The target was a bacterial methyl-accepting chemotaxis protein of the hemerythrin family.

Target sequence: MEKLDKIEWDEKLSVDIPEIDELQKKMFALLNVLIDLKLKNKDAKECSNMVAEINEYSRYFFSKEEEYLRKAGYPEIDTHAKEHRKFIKNTISLRRQVTEDKDNLNYEVIRQMRNWLVDHIITSDLMYVPFLRTTAYLKDLKK

Starting minibinder sequence: MSKREKLLKELKEELSPELYEAFIKANPGVADENYEDIKVLPAADEGEMDFFVKAMKKFLKKQIAKQ

Modelled complex:
Amino acid sequence: MEKLDKIEWDEKLSVDIPEIDELQKKMFALLNVLIDLKLKNKDAKECSNMVAEINEYSRYFFSKEEEYLRKAGYPEIDTHAKEHRKFIKNTISLRRQVTEDKDNLNYEVIRQMRNWLVDHIITSDLMYVPFLRTTAYLKDLKK
Amino acid sequence: MSKREKLLKELKEELSPELYEAFIKANPGVADENYEDIKVLPAADEGEMDFFVKAMKKFLKKQIAKQ
């Protein structure tokens, strides 16, 4: 099994909202801490606590993002929020599994979590960008 | 035909000239032949592209009507 490389935020992932971009960067940082814990073979308590921290931060991040989308009238907000809830459900399940056995946190599981986050940003988050850009443009015209 | 060209073609067909111009002005990288802006290429298949274009049309009409 190959090790995971650390995840780095890239400007191509920017949604042009500095607050949301910073929240994305922090999500990547938390996943990188989880990778480090696995590399250092840390115990189940440390690993499950990190998964719990990812869960808590994800709830905060998704809540802030959904607030932006609702204010803009983004037409696919309910579908977008369902994807967020699926991630949250999966992190709750992962925390339970890691608590039972730290080897349930393996590189394949972490890779799947990383890939989900990157794919979600590329497909779902970037999809809302032209809607938000257009809203901002139209508001500027009123000034 | 690239994703960018297909998106622009469908938007031009579905949007009035006024709405199309608003979209282009708000998303300046989308019309540049030498620029890849994945932020405006949200769909991998034709069904997702069609849905995006129709959702954008409805959204823009609603935003302009509020003016």

All structures and outcomes below were predicted computationally, and none was tested by experiment.

## F23N+A26I

In the starting binder, the first parent sequence, F23 grazed target P130 and T134, while A26 lay against target T134 and Y137. With F23N+A26I, predicted affinity was far lower than the parent's. The variant could not be placed reliably on the target, and the effects of the two substitutions could not be separated.

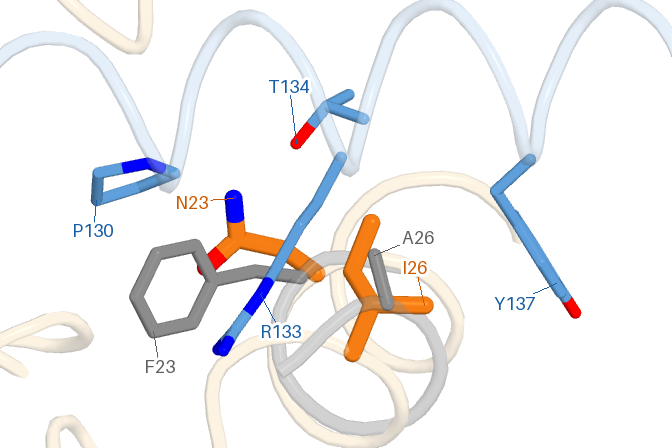
F23N+A26I near target P130, R133, T134 and Y137, with old side chains in gray, new ones in orange and target residues in blue. Dashes in these pictures mark polar contacts in a single prediction; the text counts only contacts that most of the models share.

## A55G

A55G removed a helix 3 methyl group that rested on target F131. The variant was predicted to bind about as well as the parent sequence. G55 only brushed target P75 and F131, suggesting that the methyl contributed little.

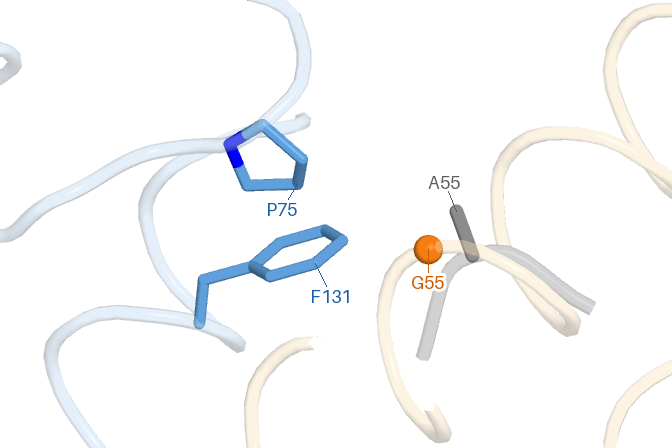
A55G beside target P75 and F131.

## N27Y+I38V

N27Y+I38V altered two loop residues: N27 contacted target P130 and hydrogen-bonded to target R133, and I38 touched target L126. Relative to the parent sequence, predicted binding deteriorated. No dependable binding geometry emerged, so the cause could have been either substitution or both.

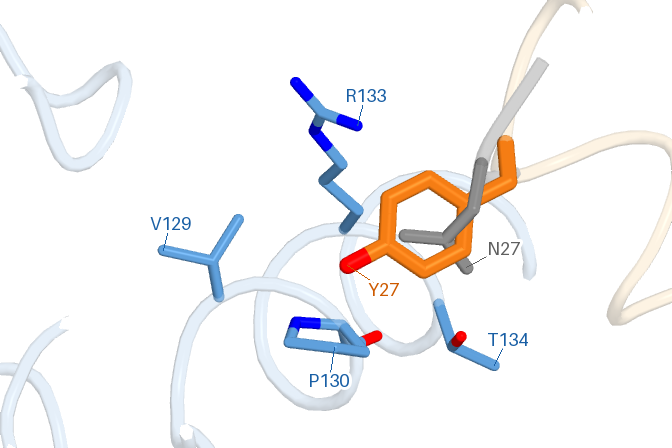
N27Y among target V129, P130, R133 and T134.

## F59H

F59H replaced a helix 3 phenyl ring lying against target G73, P75 and F131. Predicted affinity was higher, and the variant became the parent sequence. H59 retained the contacts with target P75 and F131 while hydrogen-bonding to target T135 and the backbone of target G73. Histidine probably suited this partly polar site because it combines a flat ring with hydrogen-bonding nitrogens.

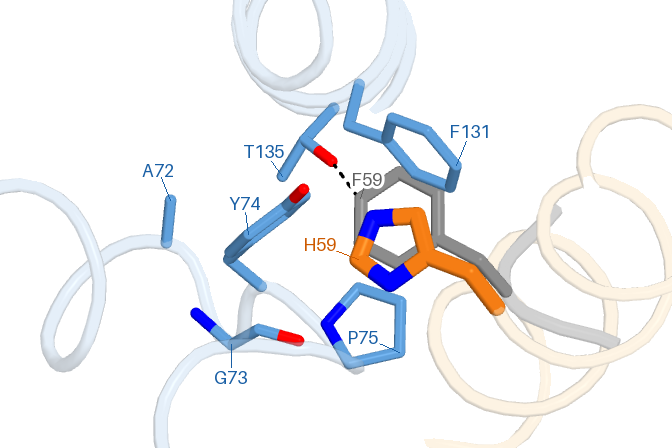
F59H with target G73, P75, F131 and T135.

## I64L

I64L moved the branch point of a helix 3 side chain that touched target L138. Variant and parent sequence were predicted to bind about equally. L64 made no lasting target contact, which suggested that this interaction was dispensable.

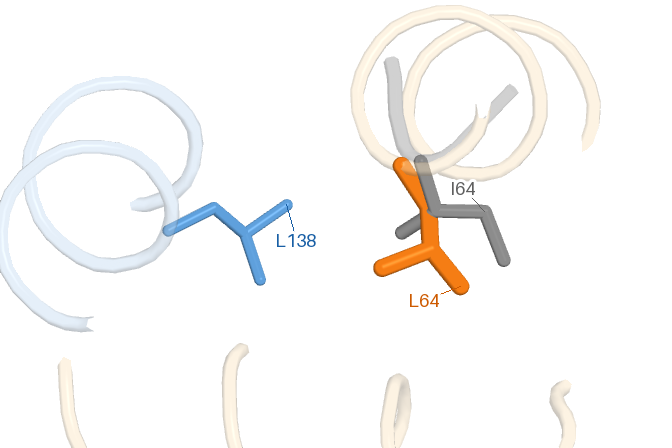
I64L near target L138.

## Q63L

Q63L replaced a polar helix 3 residue resting against target T135. Relative to the parent sequence, modelled binding was essentially unchanged. L63 reached both T135 and L138 of the target, but the added hydrophobic contact brought no evident benefit.

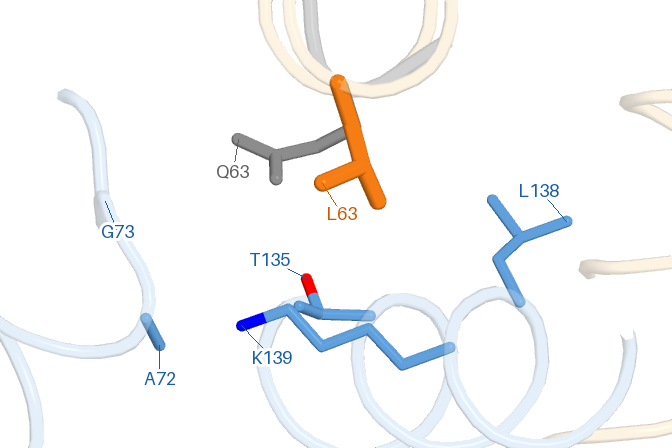
Q63L with target A72, G73, T135, L138 and K139.

## K25Y

K25Y put an aromatic ring in place of the helix 2 lysine lying along target Y137. Predicted affinity fell below that of the parent sequence. Y25 still met target Y137, but binder A26 lost contact with target T134, and binder D37 lost its salt bridge to target R133. The bulkier ring may have shifted how the binder sat.

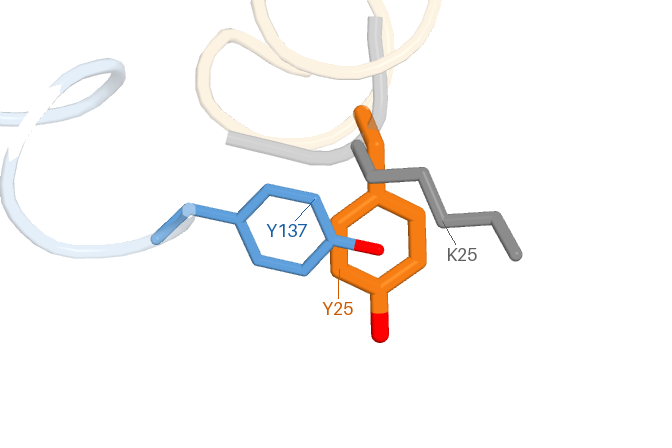
K25Y beside target Y137.

## F52W

F52W enlarged a helix 3 ring seated on target P130 and F131. The variant was predicted to bind more weakly than the parent sequence. W52 contacted target M127 and P130 and hydrogen-bonded to the M127 backbone, but no longer met target F131. The new bond apparently did not compensate for the lost aromatic packing.

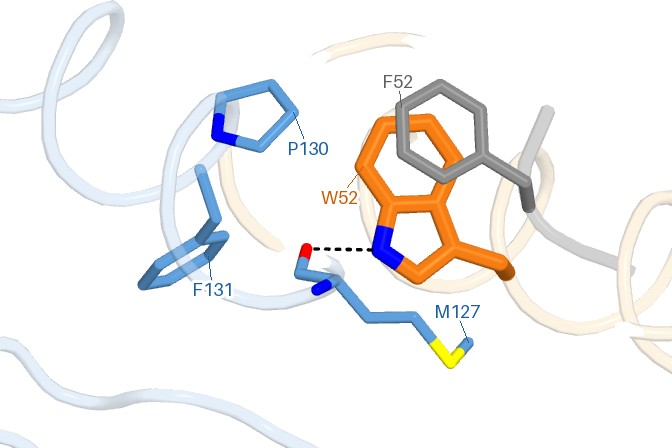
F52W with target M127, P130 and F131.

## F23S

F23S removed the helix 2 ring that only skimmed target P130 and T134. Relative to the parent sequence, predicted binding deteriorated sharply, and the complex could not be modelled with confidence. Such light contacts hardly explained the loss. F23 may instead have supported the binder's hydrophobic core, a reading also consistent with F23N+A26I.

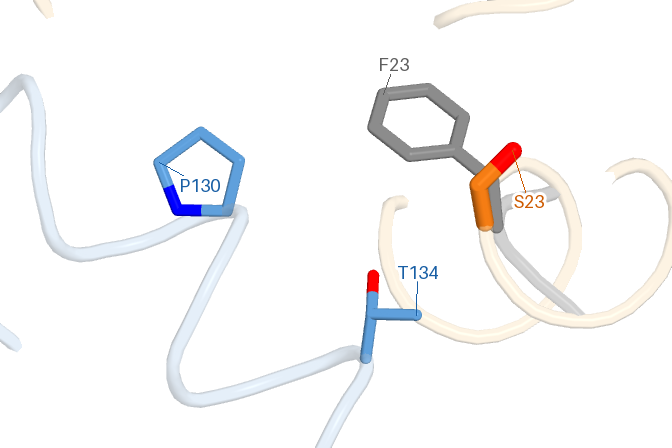
F23S near target P130 and T134.

## I64W

I64W introduced a large indole where isoleucine had touched target L138. Computed affinity was lower than for the parent sequence. W64 held no stable target contact. Because leucine had lost the same contact without penalty, tryptophan's bulk was the likelier cause.

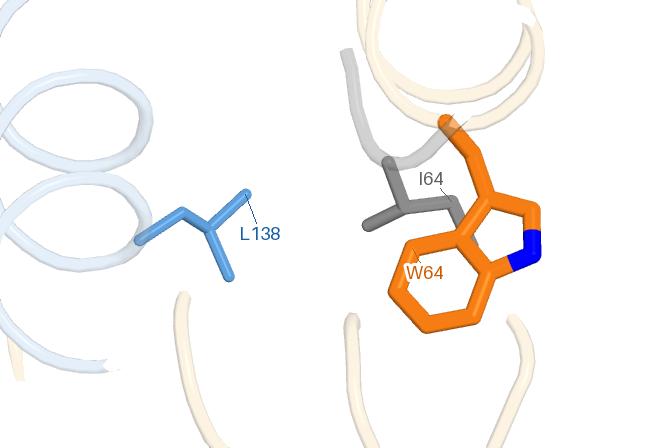
I64W near target L138.

## Y35L

Y35L changed a loop tyrosine that had no persistent contact with the target. The variant was predicted to bind less tightly than the parent sequence. L35 likewise stayed unengaged, while binder Q63 gained a hydrogen bond to the backbone of target A72. The contacts did not explain the decline, although the tyrosine may have helped shape its loop.

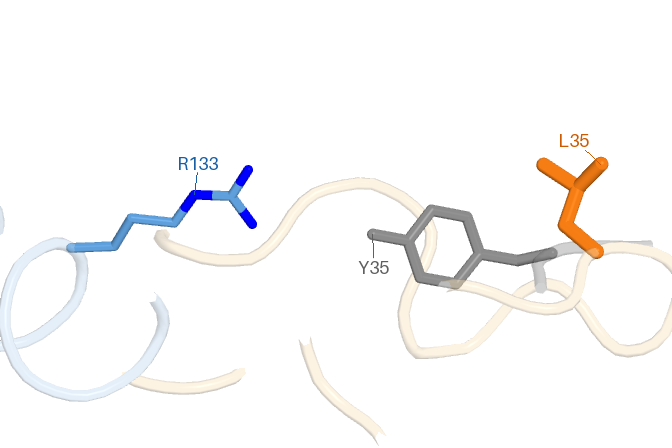
Y35L with target R133.

## A22G

A22G removed a helix 2 methyl group that touched target Y137 and L138. Relative to the parent sequence, predicted binding remained about the same. G22 made only glancing contact with target T134, Y137 and L138, so alanine's packing there seemed to count for little.

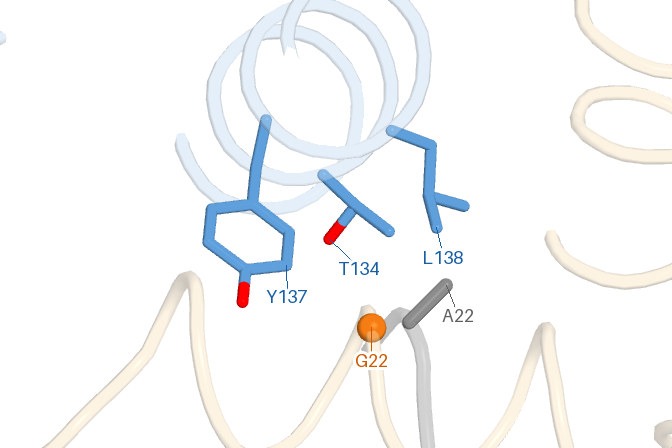
A22G beside target T134, Y137 and L138.

## L19F

L19F enlarged a helix 2 residue in contact with target L138. Predicted affinity was lower than that of the parent sequence. F19 reached target T134 as well as L138, but binder A26 lost target T134, and binder K39 lost target V129 and a hydrogen bond to the backbone of target S14. The ring may have made room for itself at the expense of other contacts.

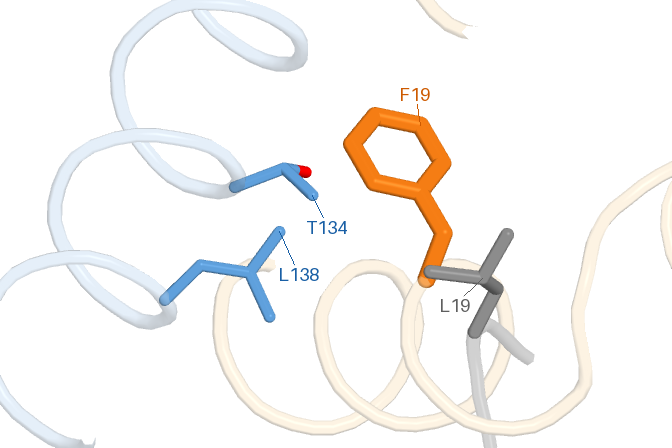
L19F beside target T134 and L138.

## A22W+Q63V

A22W+Q63V replaced the alanine facing target Y137 and L138 and the glutamine touching target T135. The variant was predicted to bind far more weakly than the parent sequence, and its position on the target was uncertain. Tryptophan could have crowded the interface, or valine could have destabilized helix 3, but neither substitution was tested alone.

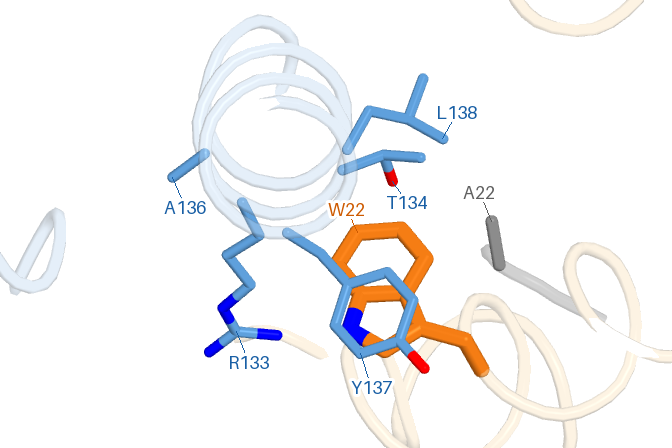
A22W, overlaid on the parent's pose, with target R133, T134, A136, Y137 and L138.

## A22V

A22V added two methyl groups to the same alanine beside target Y137 and L138. Predicted binding improved, and the variant became the parent sequence. V22 kept both partners and probably filled the space beside them more completely. Elsewhere, binder H59 gained hydrogen bonds to target T134 and the backbone of target F131, while binder N27 lost its bond to target T134 and binder L19 parted from target L138, so a wider adjustment may also have contributed.

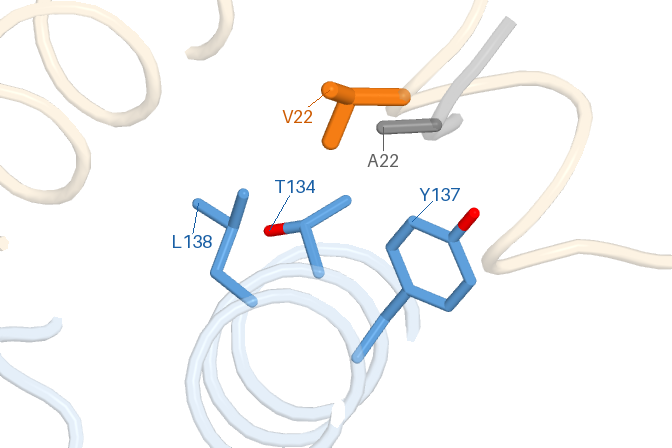
A22V beside target T134, Y137 and L138.

## A44M

A44M lengthened a loop residue that had made no sustained target contact. Predicted affinity rose above that of the parent sequence, and the substitution was carried forward. M44 reached target M127, suggesting that its flexible, nonpolar side chain recruited surface inaccessible to alanine. Binder N27 and I38 also gained contact with target P130, although N27 lost its hydrogen bond to target R133.

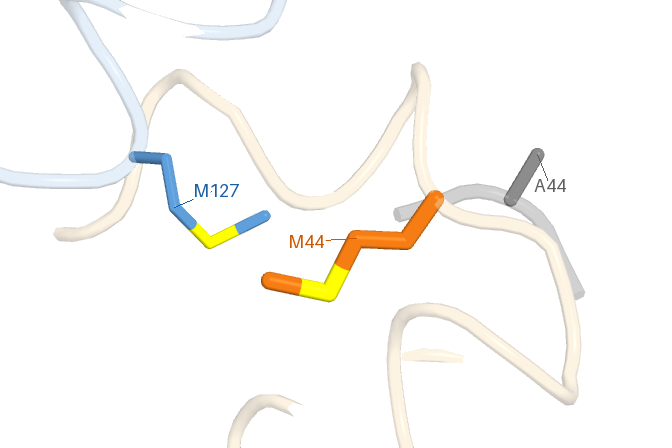
A44M beside target M127.

## A26I+F51K

A26I+F51K changed the helix 2 alanine against target T134 and Y137 and the helix 3 phenylalanine against target E76. The variant was predicted to bind much more weakly than the parent sequence. I26 touched target R133, T134 and Y137, whereas K51 formed no stable contact despite being opposite in charge to target E76. Binder V22 also lost target L138. Both variants containing A26I fared badly, hinting at crowding, but each carried another substitution that could have been responsible.

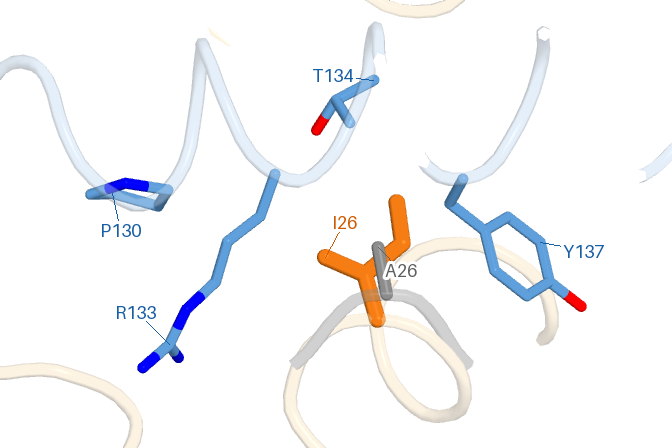
A26I among target P130, R133, T134 and Y137.

## E10K+L19Q

E10K+L19Q reversed a charge in helix 1 and made a helix 2 position polar; neither residue steadily contacted the target in the parent sequence. Predicted binding improved, and both substitutions were retained. K10 and Q19 also made no lasting target contact, although binder A26 regained target R133. The effect was presumably indirect and could not be assigned to either substitution.

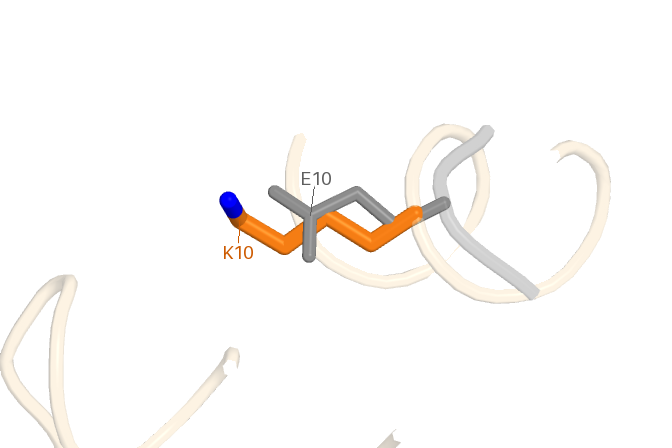
E10K, with no target residue close enough to be drawn.

## The resulting design and the target's preferences

The best design combined E10K+L19Q+A22V+A44M+F59H. It had a confidently modelled interface and was predicted to bind far better than the starting sequence.

Final sequence: MSKREKLLKKLKEELSPEQYEVFIKANPGVADENYEDIKVLPAMDEGEMDFFVKAMKKHLKKQIAKQ

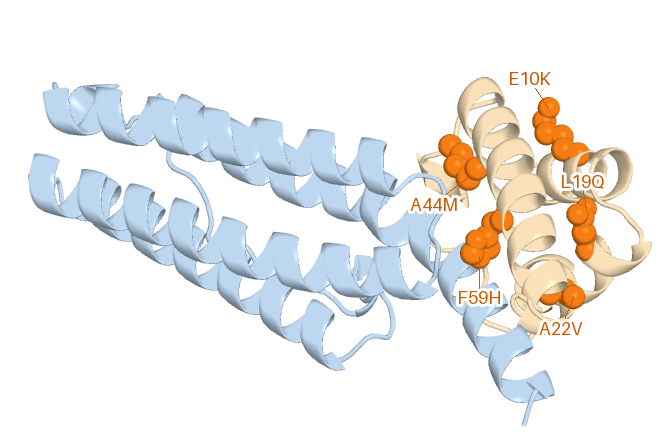
The final complex, with the target in pale blue, the binder in pale orange and side chains differing from the start as orange spheres.

The predictions favored a binder that covered the target helix from L126 to L138 with closely fitting, mostly nonpolar side chains. In binder helix 3, F52 and M56 covered target P130 and F131, with phenylalanine preferred to tryptophan at position 52. Position 59 favored histidine, which could both pack and form hydrogen bonds. In helix 2, valine at position 22 suited target Y137 and L138, alongside binder K25 and A26. Binder loop residues N27, I38, K39 and V40 extended the interface, and methionine was preferred to alanine at position 44, although its contact with target M127 was not evident in the final model.

The predictions disfavored larger aromatic residues at binder positions 19, 25, 52 and 64, as well as a small polar residue in place of F23 or leucine in place of Y35. Those last two positions mattered despite making little or no target contact, so a residue's small share of the interface did not make it safe to replace.